Mutating a minibinder against a Hyalella azteca protein

The target was serine/threonine/tyrosine-interacting protein A isoform X1 from Hyalella azteca, or possibly one domain of it: MVPEIEWRYNMRRHMQEVYPGLYLGPLSAVCEAKLPELETAGITHVLCVRSDVEASVMRPKFPQLFTYMEVEMTESTPLSSVLPQSLAFISSCREGEGRCLVQGFSGACRSAAIAVAFIMFDMHIPAVEAVQKVAAHRFCLTITPELLEQLRQYDAEVTSAQRARPMTPSDDDPPAKKARI

The starting design was a 69-residue minibinder: PYSYFFPDDNPEEAEEDLRIFLILIKKVFERKGYSESEFEFFSRGITYAYRNGLIDVDFLKSIYERLKQ

The predicted pose of the binder on its target:
């Protein structure tokens, strides 16, 4: 795995654009000192991915500036239970020409898994390929084996659902590309 | 000035990470029923290690994650 940019240790404290209109970052990426960075990037939406313990330090600080959504996620929370609303929030943001920051405590594990899942959904690519795309821009990911397996399960669900849908001529992606796992 | 694990670390950001991390650890101690003095002792040890370059922020994260279990 080779990062797309020269990765430096302090970059972990900032957000990176990991997919068009989608940013991934830690708690420290959304602090008063970094508001100019968020404004320069054009952030409009912040998806806060945190546990109940972390909630006390990860409160939405700038509701006048950003549209927030909070998702409670611990190590025991199934990824599938948070993905529908998370992906809908990201999709709605991007359709409105907004830019979304997925913010976790570290921005490297559970929040990263949500960003990976969105890329899988939007590009129709496997979990491993989507992880590589995120890692190339934010080279500090620590997605656990348990979360990676849940991402692979999500991929299987998406592929199964696509096979059940009627095929239409208006689709830009040929069926052969969509059969790839 | 302190001697962080990475010598070119930003001191203000490094200290903010420590502060936030200690807030989270304190909440875990409270939930597990540890005393205030047990937290103060642990906190001093972690702070010393961090400010003297013995551990980095990823190690602080691993401590927090293990304590939550």
């Amino acid at each position: 795995m080779v990062p797309e940019i020269e990765w430096r240790y302090n970059m972990r404290r900032h957000m990176q654009e990991v997919y068009p209109g989608l940013y991934l970052g830690p708690l420290s990426a959304v602090c008063e000192a970094k508001l100019p960075e968020l404004e320069t990037a054009g952030i409009t939406h912040v998806l806060c991915v945190r546990s109940d313990v972390e909630a006390s330090v990860m409160r939405p600080k700038f509701p006048q500036l950003f549209t927030y959504m909070e998702v409670e996620m611990t190590e025991s929370t199934p990824l599938s239970s948070v993905l529908p609303q998370s992906l809908a929030f990201i999709s709605s943001c991007r359709e409105g020409e907004g830019r979304c920051l997925v913010q976790g405590f570290s921005g490297a594990c559970r929040s990263a898994a949500i960003a990976v899942a969105f890329i899988m959904f939007d590009m129709h690519i496997p979990a491993v390929e989507a992880v590589q795309k995120v890692a190339a821009h934010r080279f500090c990911l620590t997605i656990t084996p348990e979360l990676l397996e849940q991402l692979r399960q999500y991929d299987a669900e998406v592929t199964s659902a696509q096979r059940a849908r009627p095929m239409t001529p208006s689709d830009d992606d040929p069926p052969a590309k969509k059969a790839r796992i | 000035p302190y001697s962080y694990f990475f010598p070119d670390d930003n001191p203000e950001e490094a200290e903010e990470d420590l502060r936030i991390f200690l807030i989270l650890i304190k909440k875990v101690f409270e939930r597990k029923g540890y005393s205030e003095s047990e937290f103060e002792f642990f906190s001093r040890g972690i702070t010393y290690a961090y400010r003297n370059g013995l551990i980095d922020v990823d190690f602080l994260k691993s401590i927090y994650e293990r304590l939550k279990q």

The site ran from the target's helical Tyr9, Arg12 and Arg13, past loop residues Phe105 and Ser106, to a helix bearing Asp52, Val53, Glu54 and Val57. The binder met it with an early loop and its first and third helices. All structures and binding effects here were computed, not measured. Each candidate was made from and compared with the best so far, the working design.

The first candidate was L24F+E65N. Binder Leu24, in helix 1, lay against target Val53, Glu54, Val57 and Phe105, while Glu65, in helix 3, sat near the like charges of target Glu54 and Glu75. The predicted outcome was a steep decline in binding. No reliable pose emerged, so crowding by phenylalanine was only a guess, and Asn65 could have contributed.

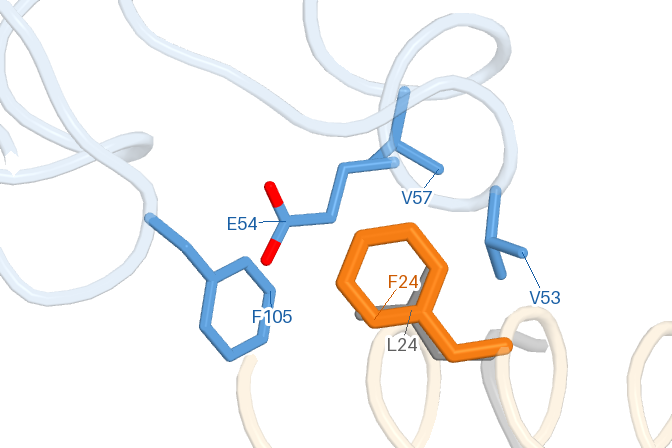
L24F, with the old side chain gray, the new one orange, and target Val53, Glu54, Val57 and Phe105 blue. In every panel, a dashed line is a polar contact in that particular model; the description keeps to bonds found in a majority of the models.

E13Y replaced a helix 1 glutamate that rested on target Arg13 and formed a salt bridge with target Lys34. It was predicted to make a much looser binder. The complex could not be modelled confidently, but a neutral ring plausibly suited those positive neighbors less than a carboxylate did.

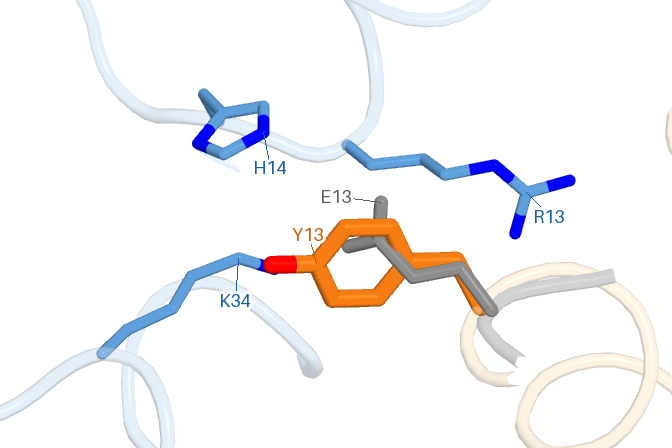
E13Y with target Arg13, His14 and Lys34.

In D56P+S62A, the binder's loop residue Asp56 had only grazed target Tyr9, and Ser62 in helix 3 had no lasting contact. Computed affinity stood about level, and the working design stayed. Neither new residue engaged the target. Binder Lys68 gained a salt bridge to target Glu54, perhaps offsetting links lost to target Arg12 and Ser106.

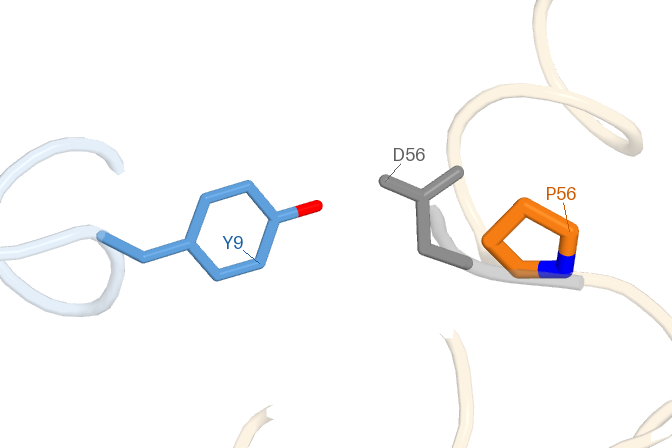
D56P with target Tyr9.

F5Y+K61Y changed a loop phenylalanine with no steady contact and a helix 3 lysine that hydrogen-bonded to target Ser106 and Thr142. The pair boosted predicted affinity and became the working design. Binder Tyr61 packed against target Phe105 and Ser106, and the backbone of binder Val57 gained a hydrogen bond to target Tyr9. Since Tyr5 made no steady contact, the ring at 61 seemed the likelier cause, though it was not tested alone.

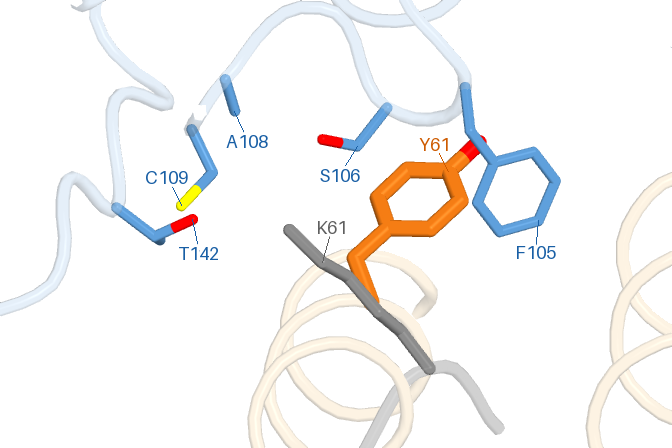
K61Y with target Phe105, Ser106, Cys109 and Thr142.

Next came E65Y, where the binder's glutamate now touched target Cys109 and paired with target Arg110. With tyrosine in place, predicted binding rose, and the mutation was kept. Tyr65 leaned on and hydrogen-bonded to target Ser106, while binder Lys68 reached target Ser51 and Glu54. Shedding a negative charge near the target's glutamates may have helped, along with the ring's fit.

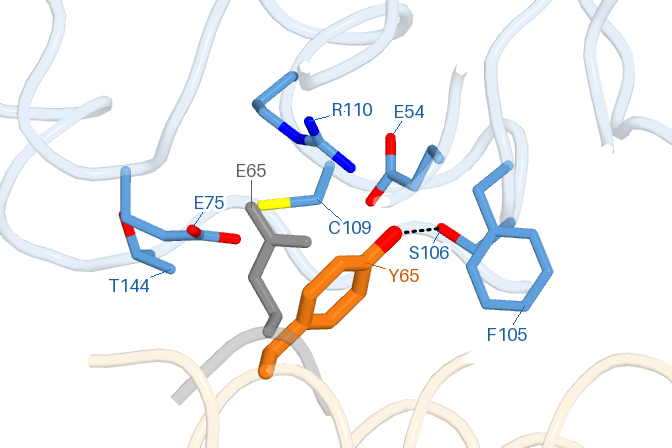
E65Y with target Glu54, Glu75, Ser106, Cys109 and Arg110.

R31E reversed the charge of a helix 1 arginine that paired with target Asp52 and lay on Val53. The computed outcome was essentially no change, and it was not adopted. Glu31 merely brushed Val53, suggesting that the salt bridge had contributed little, as exposed ones often do.

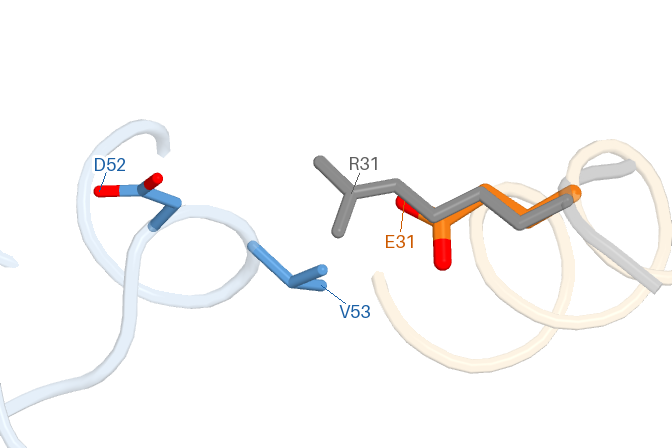
R31E with target Asp52 and Val53.

P1G altered the binder's first residue, which had no stable contact. It was predicted to loosen binding greatly. Glycine made no contact either, but binder Asp9, Asp56 and Val57 lost interactions with target Tyr9, while new ones formed with target Asn10, Arg12 and Arg13. Nothing at position 1 explained that shift.

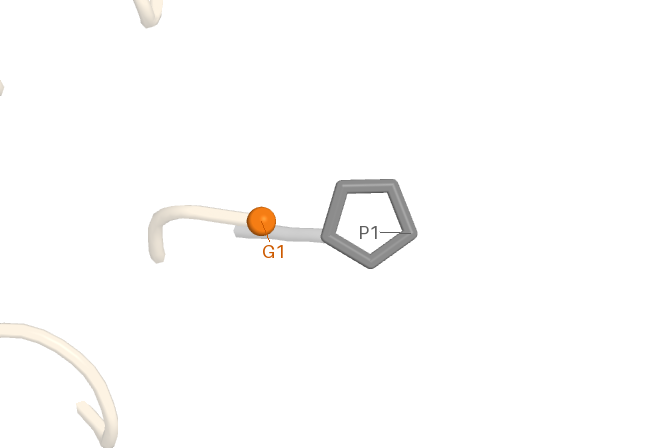
P1G, with no target residue close enough to draw.

V57E replaced the binder's helix 3 valine, which packed on target Arg12 and held target Tyr9 through its backbone. Modelled affinity stood below that of the working design. Glu57 made a salt bridge to Arg12, but the backbone bond disappeared, as did packing by binder Ile20 and Asp56. The position apparently preferred a nonpolar side chain against arginine's hydrocarbon stem.

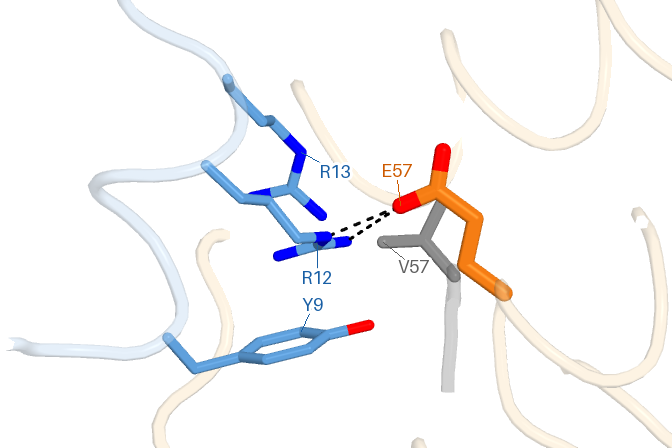
V57E with target Tyr9, Arg12 and Arg13.

F6L+D58N involved the binder's loop residue Phe6, resting on target Tyr9, and Asp58 in helix 3, salt-bridged to target Arg12. The pair compromised predicted affinity. Leu6 still touched Tyr9, and Asn58 held Arg12 by a hydrogen bond. Losing the ring, the charge or both could have been responsible.

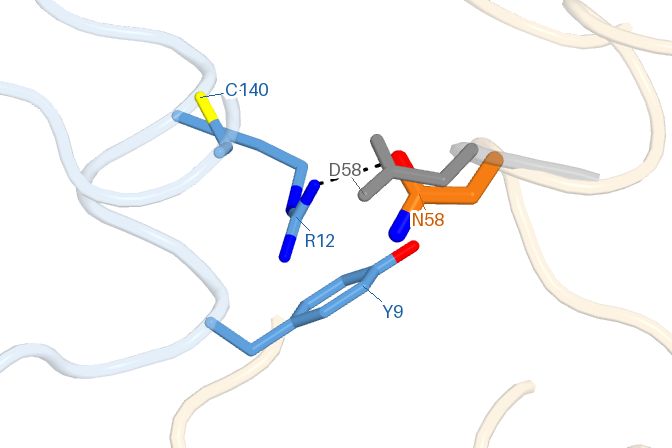
D58N with target Tyr9, Arg12 and Cys140.

F6M+A14Q+L24R changed that same Phe6, a helix 1 alanine just grazing target Arg13, and Leu24 in its largely nonpolar patch. With all three in place, predicted binding fell sharply. There was no trustworthy pose to inspect. Burying a charge among the target's valines and Phe105 was a plausible cause, but was not isolated.

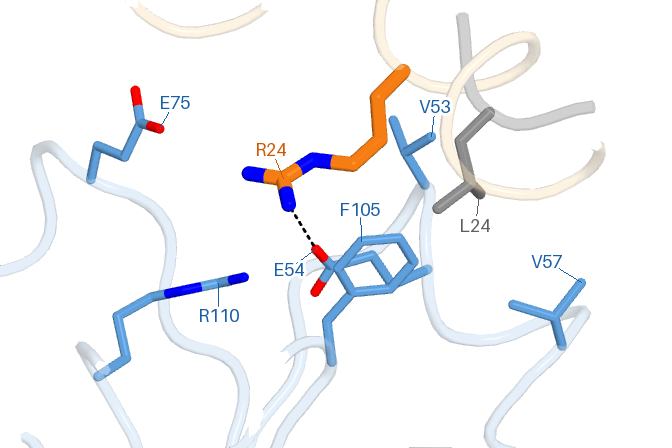
L24R with target Val53, Glu54, Val57 and Phe105.

In S43A+V57L+K68A, binder Ser43 in helix 2 had no steady contact, and Val57 met target Tyr9 and Arg12. Lys68 in helix 3 bonded to target Ser51, Glu54 and Glu75 but sat near the positive Arg110. The predicted outcome was an improvement, and all three were carried forward. Leu57 kept valine's contacts, neither alanine engaged the target, and binder Asp56, Tyr65 and Gln69 gained contacts with target Tyr9, Cys109 and Glu75, respectively. Better packing or relief of repulsion may have outweighed the lost salt bridges.

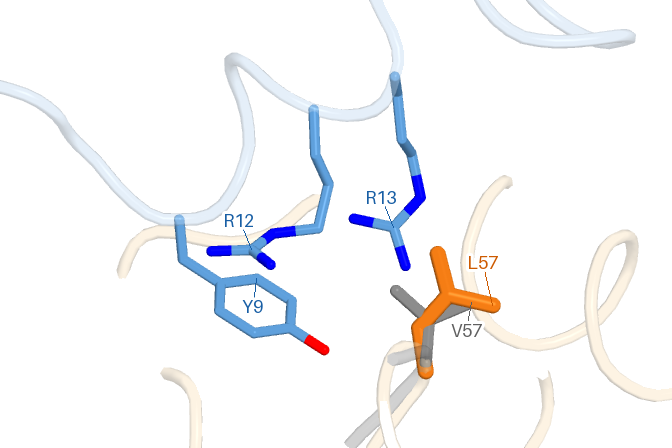
V57L with target Tyr9, Arg12 and Arg13.

D8Y+D58F+Y61F replaced a loop aspartate skimming target Arg8 and Asn10, the aspartate paired with target Arg12, and the tyrosine on target Phe105 and Ser106. The result was predicted to bind far more loosely. Tyr8 settled on target Arg13, Phe58 on target Thr142, and Phe61 kept the tyrosine's partners. Binder Asp9 lost its hold on target Tyr9 and Arg13. Removing two acids beside arginines seemed a likelier cause than losing a hydroxyl.

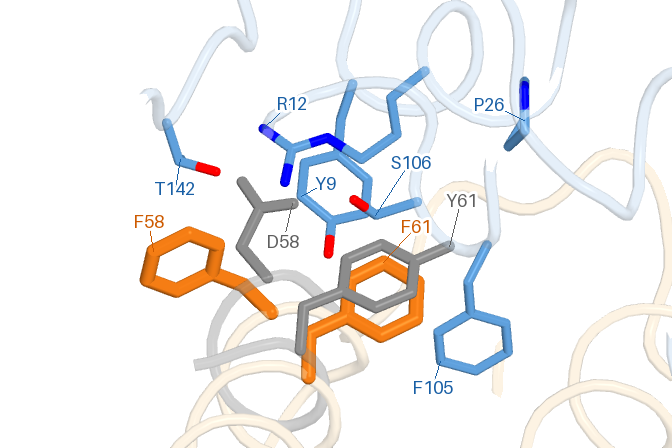
D58F and Y61F with target Tyr9, Arg12, Phe105, Ser106 and Thr142.

D17A+Y61Q changed a helix 1 aspartate salt-bridged to target Arg13, along with the ring on target Phe105 and Ser106. Computed affinity stood far below that of the working design. Ala17 scarcely reached Arg13, and Gln61 touched only Ser106. Either the lost charge pair or the lost aromatic packing could have accounted for it.

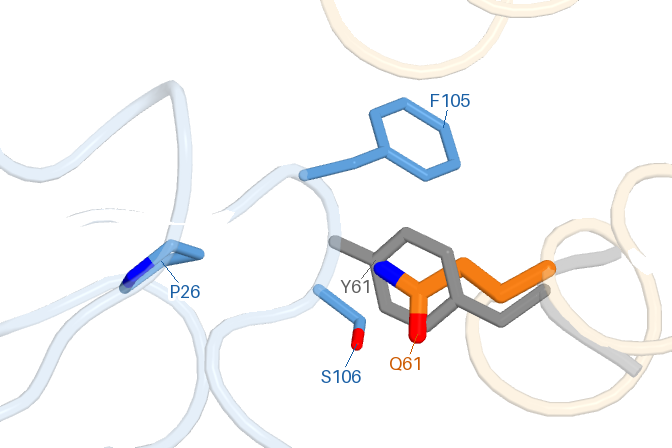
Y61Q with target Pro26, Phe105 and Ser106.

P1G+P7R replaced two of the binder's loop prolines, neither in steady contact with the target. The pair boosted predicted affinity and became the working design. Neither new residue made a lasting contact, so the interface offered no explanation. P1G alone had fared badly in an earlier design, so its effect probably depended on context.

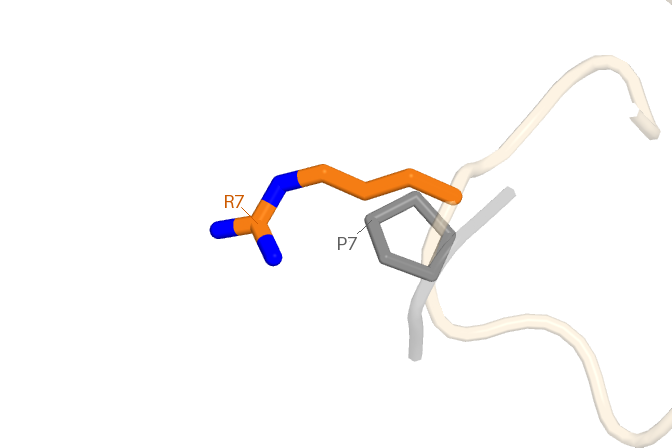
P7R, with no target residue near enough to show.

L24S+Y65A+Q69E altered binder Leu24 in its patch, Tyr65 on target Ser106, and the terminal Gln69 on target Glu75. With these in place, predicted binding fell steeply. Ser24 retained only target Phe105, while Ala65 and Glu69 hardly reached Glu75. Shrinking two packed side chains probably hurt, and the added acid may have repelled Glu75.

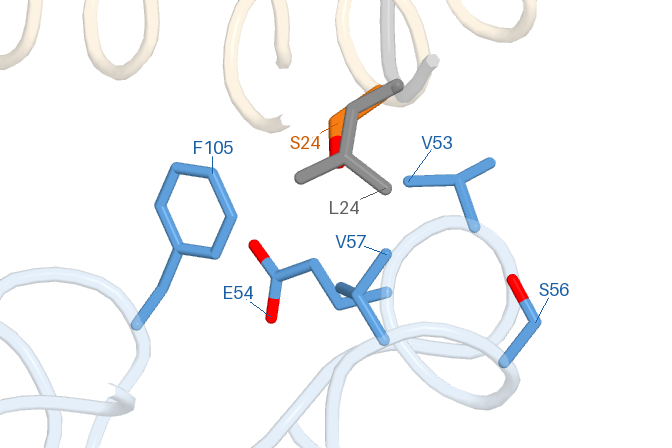
L24S with target Val53, Glu54, Val57 and Phe105.

D17Y replaced the binder aspartate paired with target Arg13, this time alone. The predicted outcome was a large decline. Tyr17 packed on target Arg13 and Ser28 and hydrogen-bonded to Ser28, but the salt bridge was gone and binder Leu57 slipped off Arg13. Together with the alanine candidate, this suggested that charge mattered more here than added contact.

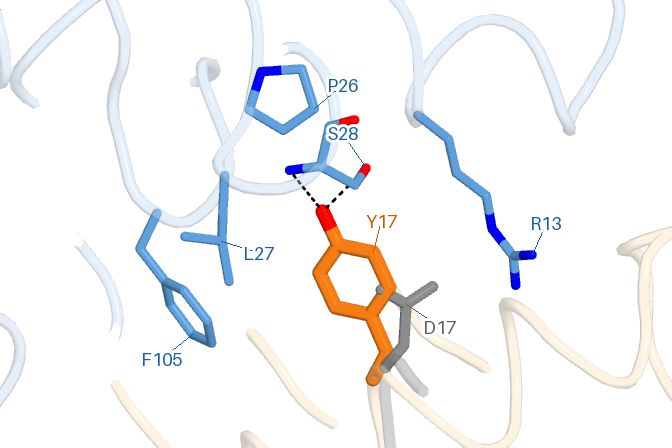
D17Y with target Arg13, Leu27 and Ser28.

The best design overall carried P1G+F5Y+P7R+S43A+V57L+K61Y+E65Y+K68A. It had a confidently modelled interface and was predicted to bind far better than the start: GYSYYFRDDNPEEAEEDLRIFLILIKKVFERKGYSESEFEFFARGITYAYRNGLIDLDFLYSIYYRLAQ

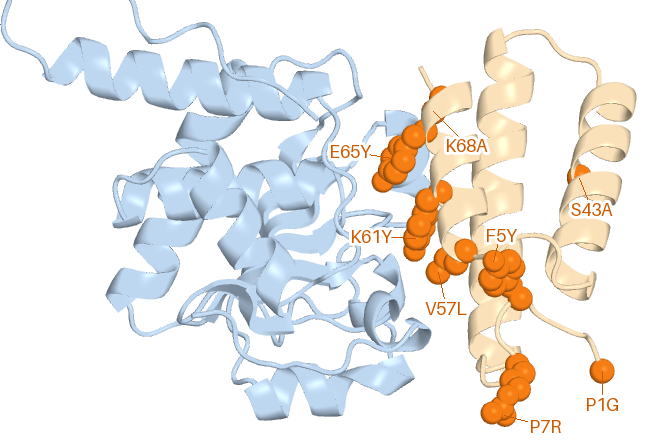
The final complex, with the target pale blue, the binder pale orange and side chains differing from the start as orange spheres.

For this target, the predictions favored acids facing the basic patch: binder Glu13 by target Lys34, Asp17 and probably Asp9 by target Arg13, and probably Asp58 by target Arg12. They favored an aliphatic residue at binder 57 against those arginines, and tyrosines at 61 and 65 over the target's Phe105 and Ser106 loop. Binder Leu24 appeared to suit target Val53, Val57 and Phe105, as Phe6 did target Tyr9, though neither was changed alone. The salt bridges of binder Arg31 and Lys68 looked dispensable. The changes to avoid were trading those acids for rings, putting an acid at 57, and probably making position 24 bulkier, smaller or charged.